The target is an Asp23/Gls24 family envelope stress response protein from Pseudokineococcus, possibly a single domain of it, and the binder is a 122-residue nanobody.

Target sequence: MTAAPAGEPRPGTAPVREAPVEEPTDADRVRAAVLAAPGVVDLHGGPLGEVGTYLPGRRVAGVRLGDGSRPTEVHVVASTAAPLAQTAAAVHAALAPLAALTGPVHVVVGDVAPPGGSVG

Starting design: QVQLQESGGGSVQAGGSLKLSCAASGRTFSISAMGWFRQAPGQDREFVATIFIGGYAYYADSVKGRFTISRDNAKNTGYLQMNSLKPEDTAVYYCAAREGASGDYKGDFKYWGQGTQVTVSS

Residues are numbered sequentially along each chain, not by an antibody scheme. All structures and binding effects are computed rather than measured, and may be mistaken.

The starting design uses all three binding loops. CDR1 lies against the target's Glu22 to Pro24 loop and the helix bearing Asp28 and Arg31. CDR2 covers the target's Leu35, Gly39 to Asp42, Ser79 and part of its C-terminal loop. CDR3 reaches the target's Arg31, Asp42 to His44 and Val119, with binder Arg98 forming a salt bridge to Asp42. This is the first working design, against which variants are compared until one improves on it.

## Variant 1: Y58M

Binder Tyr58, in CDR2, packs against target Val41, Gly116 and Gly117 and hydrogen-bonds to the backbone of Pro114. In the presence of Y58M, predicted binding appears diminished, and the edit is dropped.

No reliable pose emerges. Methionine has neither the flat ring nor the hydroxyl, and either loss could loosen the hold on the target's C-terminal loop.

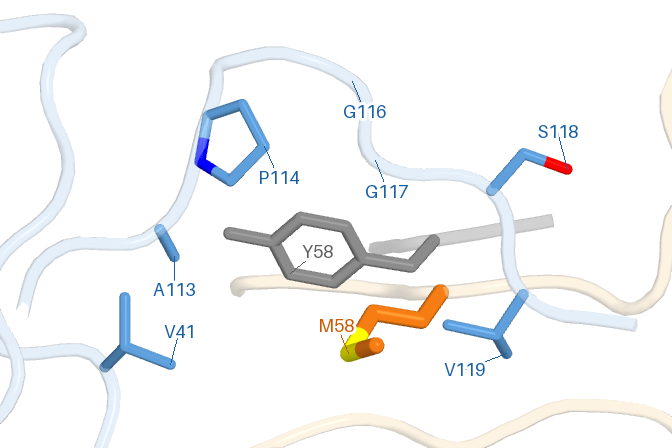
Y58M near target Val41, Pro114, Gly116 and Gly117, with the old side chain gray, the new one orange and target residues blue. Throughout, dashed lines are the polar contacts of just the one model drawn; the discussion ignores those that don't recur across predictions.

## Variant 2: E99M

Binder Glu99, in CDR3, hydrogen-bonds through its backbone to target Arg31. The prediction for E99M is greatly impaired binding, so Glu99 stays.

The variant cannot be placed with confidence. Methionine could make the same backbone bond, so that contact does not explain the result. The negative charge may matter beside the arginine.

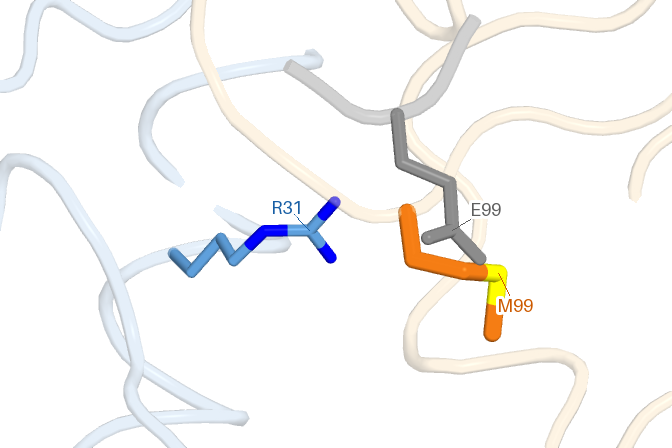
E99M beside target Arg31.

## Variant 3: Y56R

Binder Tyr56, in CDR2, hydrogen-bonds to the backbone of target Gly39 and rests on Val40, Val41 and Ser79. The edit Y56R brings a large predicted impairment and is discarded.

The complex has no dependable geometry. A long, charged side chain probably suits this uncharged, valine-rich patch poorly.

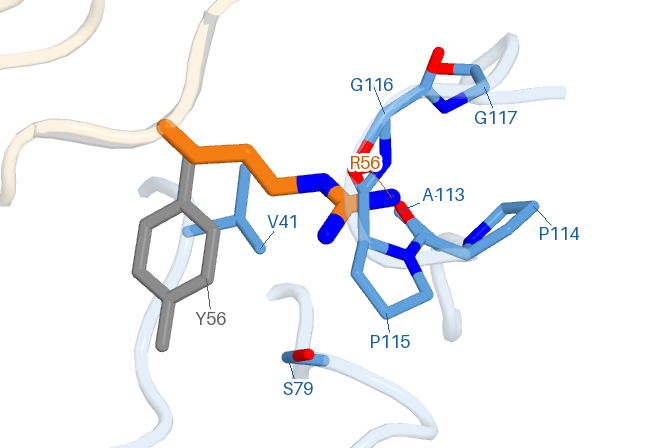
Y56R laid onto the earlier design's pose, near target Val41, Ser79 and Ala113 to Gly117.

## Variant 4: A101G

Binder Ala101, in CDR3, sits against target Leu43 and His44. Relative to the working design, A101G is predicted to bind far better, and it is carried forward.

Gly101 makes backbone-to-backbone hydrogen bonds with target Leu43 and Gly45, and binder Ser32 gains a hydrogen bond to target Asp42. Removing the methyl group likely lets the loop come closer, or adopt a conformation more accessible to glycine, so that the main chains pair.

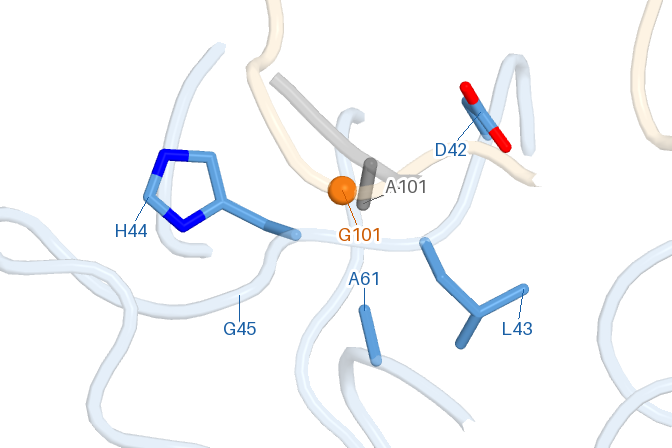
A101G beside target Asp42 to Gly45 and Ala61.

## Variant 5: E99Q

E99Q replaces binder Glu99, whose backbone bonds to target Arg31, with its neutral amide counterpart. With this edit, modelled binding appears sharply diminished, and glutamate is retained.

No trustworthy pose is found. Glutamine keeps nearly the same shape and, like methionine, lacks the charge. Both results suggest that the carboxylate matters, perhaps through attraction to nearby target arginines, although no salt bridge is seen.

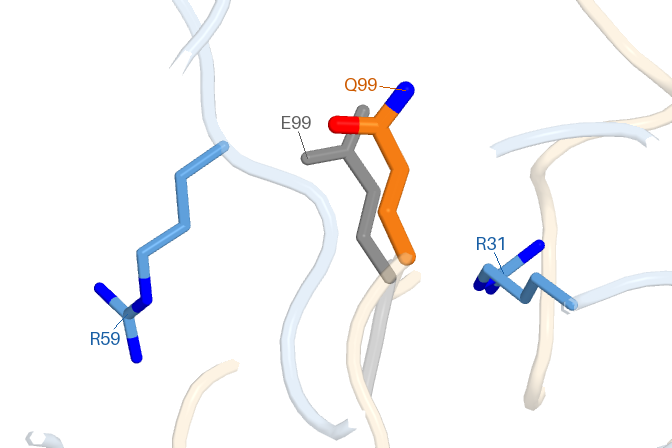
E99Q laid onto the earlier design's pose, with target Arg31 and Arg59.

## Variant 6: S32I

Binder Ser32, in CDR1, touches target Leu35 and hydrogen-bonds to Asp42. Modelling of S32I indicates impaired binding, and the edit is not kept.

Ile32 packs against target Arg31 and Leu35 but cannot donate a side-chain hydrogen bond to Asp42, which gains one from the backbone of binder Gly101. The added nonpolar contact apparently does not make up for losing a small polar group.

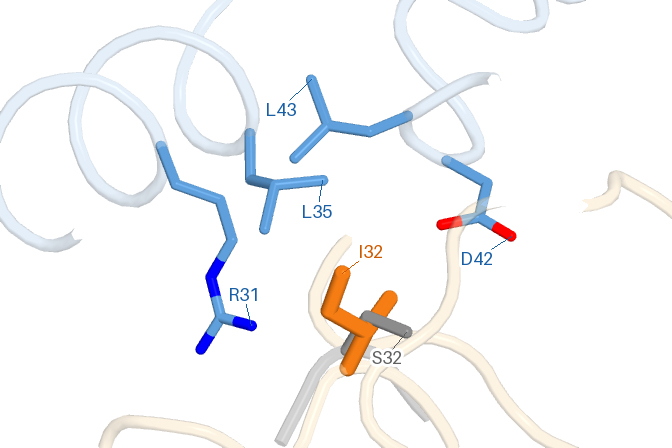
S32I among target Arg31, Leu35, Asp42 and Leu43.

## Variant 7: S32W

S32W puts the largest side chain in place of binder Ser32, next to target Leu35 and Asp42. What follows is a severe impairment of predicted binding, so serine remains.

The nanobody has no well-defined placement. The indole probably needs more room than exists between the target's helix and strand.

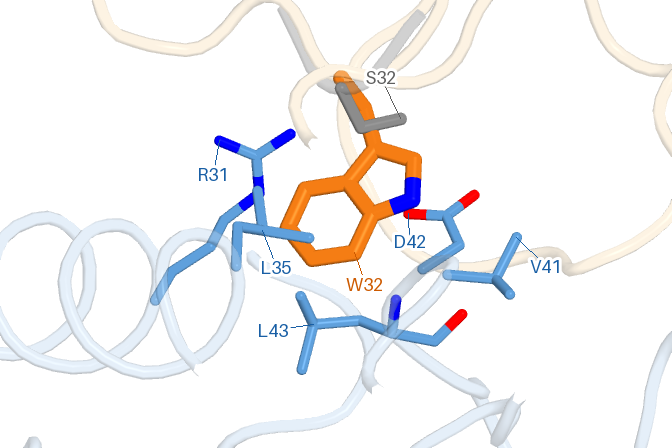
S32W laid onto the earlier design's pose, among target Arg31, Leu35 and Val41 to Leu43.

## Variant 8: G100A

Binder Gly100, in CDR3, only grazes target Asp42 and Ala61. Compared with the working design, G100A is expected to bind far worse, and it is set aside.

No convincing pose results. Such light contact hardly accounts for the loss. A methyl group may crowd the interface or restrict the backbone shape that presents the neighboring Glu99 and Gly101.

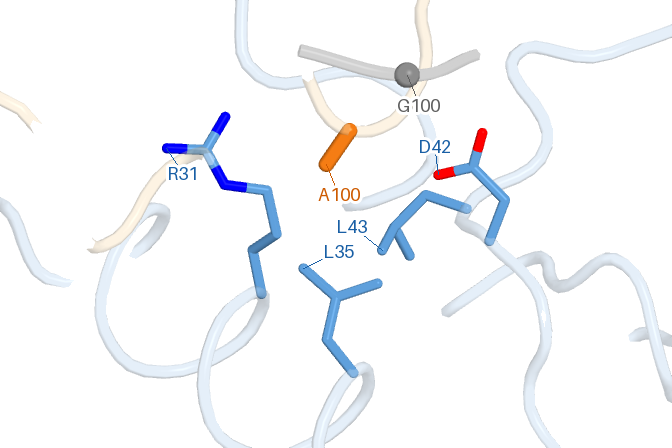
G100A near target Arg31, Leu35, Asp42 and Leu43.

## Variant 9: S32T

S32T adds a methyl group to binder Ser32, which contacts target Leu35 and bonds to Asp42, while preserving a hydroxyl. In its presence, computed binding appears diminished, and the working design stands.

Thr32 still touches Leu35 but makes no bond to Asp42, and the backbone bonds from binder Ser30 and Glu99 to target Arg31 disappear. Together with isoleucine and tryptophan, this suggests a tight site where a hydroxyl helps only if it fits.

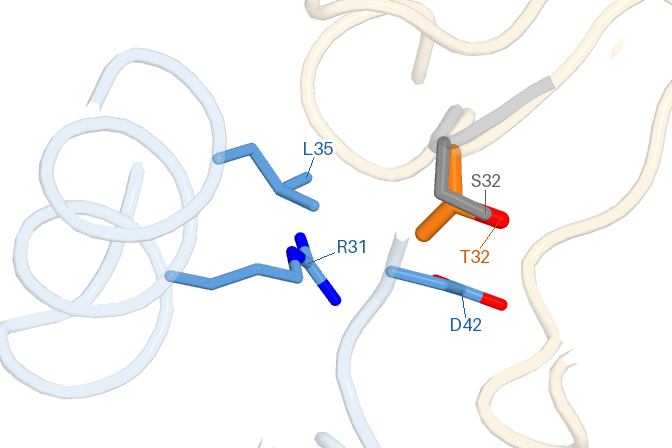
S32T with target Arg31, Leu35 and Asp42.

## Variant 10: Y58F

In the working design, binder Tyr58 lies on target Pro114 and Gly116 and hydrogen-bonds to the Pro114 backbone. The prediction for Y58F is impaired binding, so tyrosine is kept.

Phe58 preserves both packing contacts and loses the hydrogen bond. This points to the hydroxyl, which methionine also lacks, as an anchor on the target's loop.

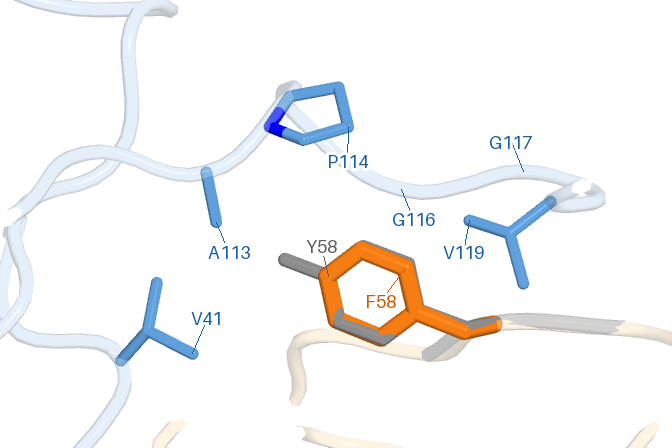
Y58F near target Val41, Pro114 and Gly116, with the old binder laid onto the new pose.

## Variant 11: R27E

Binder Arg27, in CDR1, forms a salt bridge with target Glu22 and also lies against the like-charged Arg58. Reversing its charge with R27E causes a large predicted impairment, and the edit is rejected.

Glu27 makes no stable target contact. Binder Phe29 leaves target Glu22, Glu23 and Pro24 for Arg58, while the backbone of binder Gly101 gains a bond to target His44. Pairing with the acidic loop seems to outweigh any repulsion from Arg58, and may hold CDR1 in place.

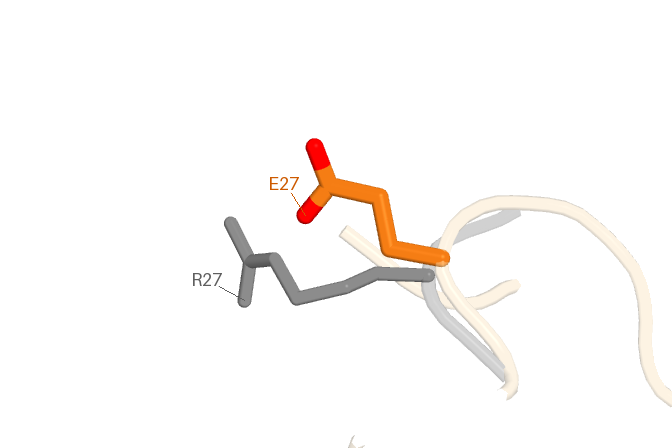
R27E, with the old binder laid onto the new pose and no target residue close enough to be drawn.

## Variant 12: F29Y

Binder Phe29, in CDR1, packs against target Glu22, Glu23, Pro24 and Asp28, and its backbone bonds to Arg31. Relative to the working design, F29Y is predicted to bind better, and it joins A101G.

Tyr29 keeps the contacts with Pro24, Asp28 and Arg31, and trades packing on Glu22 and Glu23 for a hydrogen bond to the Glu22 backbone. The hydroxyl likely secures this polar loop while the ring stays seated on the proline.

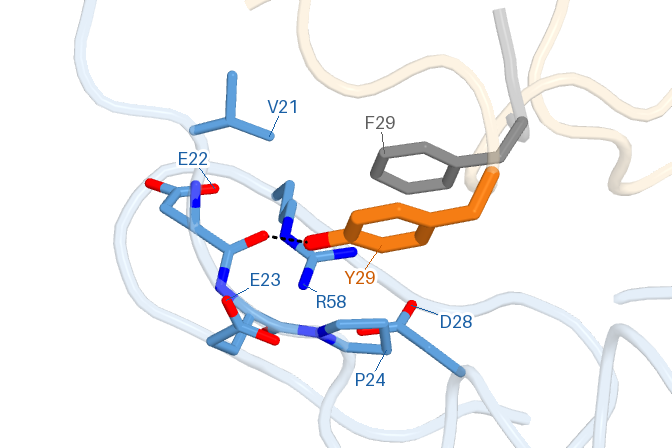
F29Y beside target Val21 to Pro24, Asp28 and Arg58.

## Variant 13: Y56V

Binder Tyr56 bonds to the backbone of target Gly39 and covers Gly39 to Val41 and Ser79. In the presence of Y56V, predicted binding appears essentially unaffected, and the edit is not adopted.

The pose shifts, and Val56 touches target Gly116 instead. Binder Ile51 now packs on target Val119, Gly55 pairs backbones with that same valine, and the backbone of binder Gly103 bonds to target Asp111. These gains may offset the lost ring, a rearrangement that charged arginine apparently does not support.

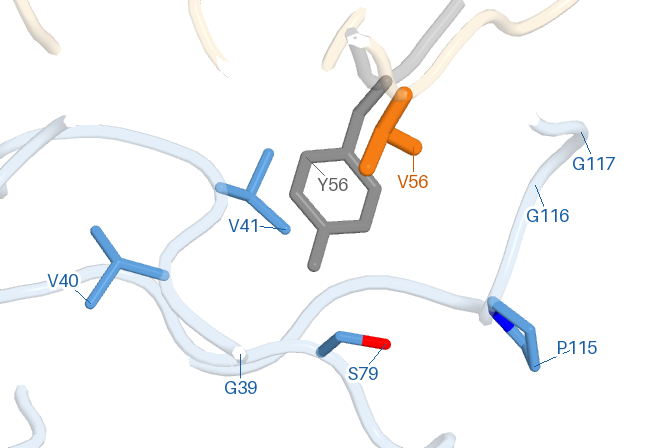
Y56V with target Gly39 to Val41, Ser79 and Pro115 to Gly117.

## Variant 14: G101D

Binder Gly101 pairs its backbone with those of target Leu43 and Gly45. Modelling of G101D indicates strongly impaired binding, and glycine stays.

No pose is assigned with confidence. Since even alanine fares worse than glycine, a side chain probably obstructs the pairing, and aspartate may also be repelled by target Asp42.

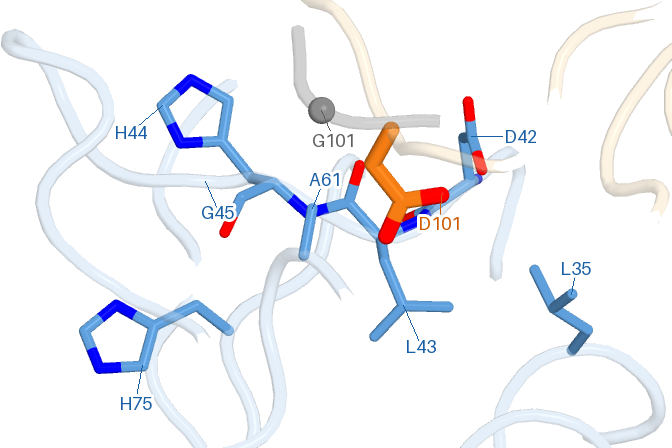
G101D laid onto the earlier design's pose, near target Asp42 to Gly45, Ala61 and His75.

## Variant 15: I51T

Binder Ile51, in CDR2, has no persistent contact with the target in the working design. The binder is changed by I51T, with no net effect on predicted binding, and the edit is not taken up.

Thr51 just brushes target Val119, and binder Tyr105 gains packing against target Pro114. The position seems peripheral enough to accept a smaller, polar side chain.

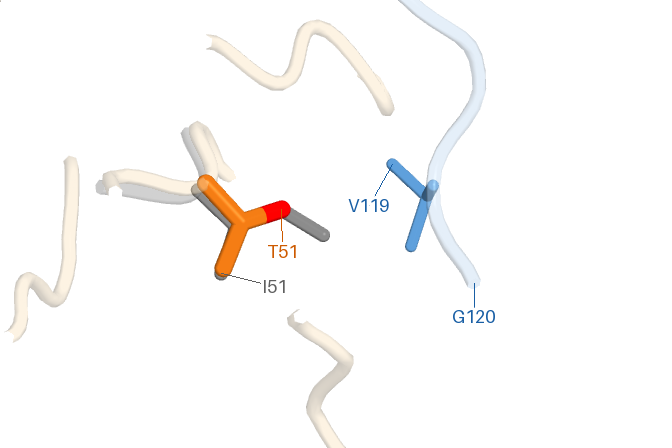
I51T near target Val119 and Gly120.

## The final design and what the target favors

The best design carries A101G and F29Y. It has a confidently modelled interface and is predicted to bind far better than the starting design.

Final design: QVQLQESGGGSVQAGGSLKLSCAASGRTYSISAMGWFRQAPGQDREFVATIFIGGYAYYADSVKGRFTISRDNAKNTGYLQMNSLKPEDTAVYYCAAREGGSGDYKGDFKYWGQGTQVTVSS

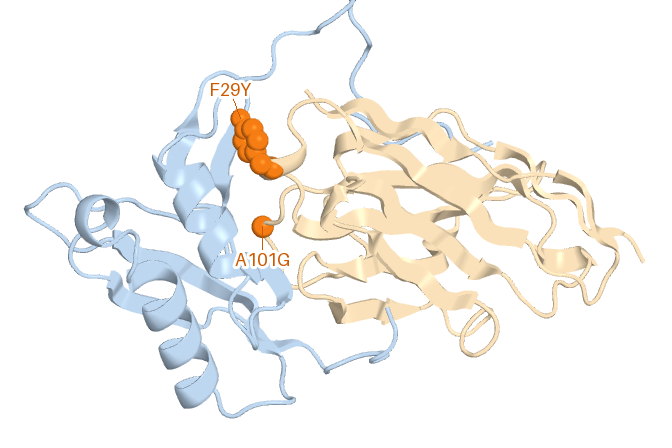
The final complex, with the target pale blue, the binder pale orange and side chains that differ from the start as orange spheres.

The predictions favor a binder that hydrogen-bonds to the target's exposed backbone. Tyrosines at binder positions 29 and 58 combine ring packing with bonds to target Glu22 and Pro114, and phenylalanine does less well at both. Tyr56 does the same at target Gly39, although valine performs comparably in a shifted pose.

Around target Asp42 to Gly45, the predictions favor very small residues: glycine at binder positions 100 and 101, and serine at 32. They also favor a positive charge at binder position 27, facing target Glu22, and a negative one at 99, near target Arg31. Binder Arg98 pairs with target Asp42, Phe52 packs on Val41 and Asp42, and Ile53 on Leu35, though no variant tests these three.

The changes predicted to weaken binding, and so best avoided, are added bulk at binder positions 32, 100 and 101, loss of the hydroxyl at 58, arginine at 56, charge reversal at 27 and neutralization at 99.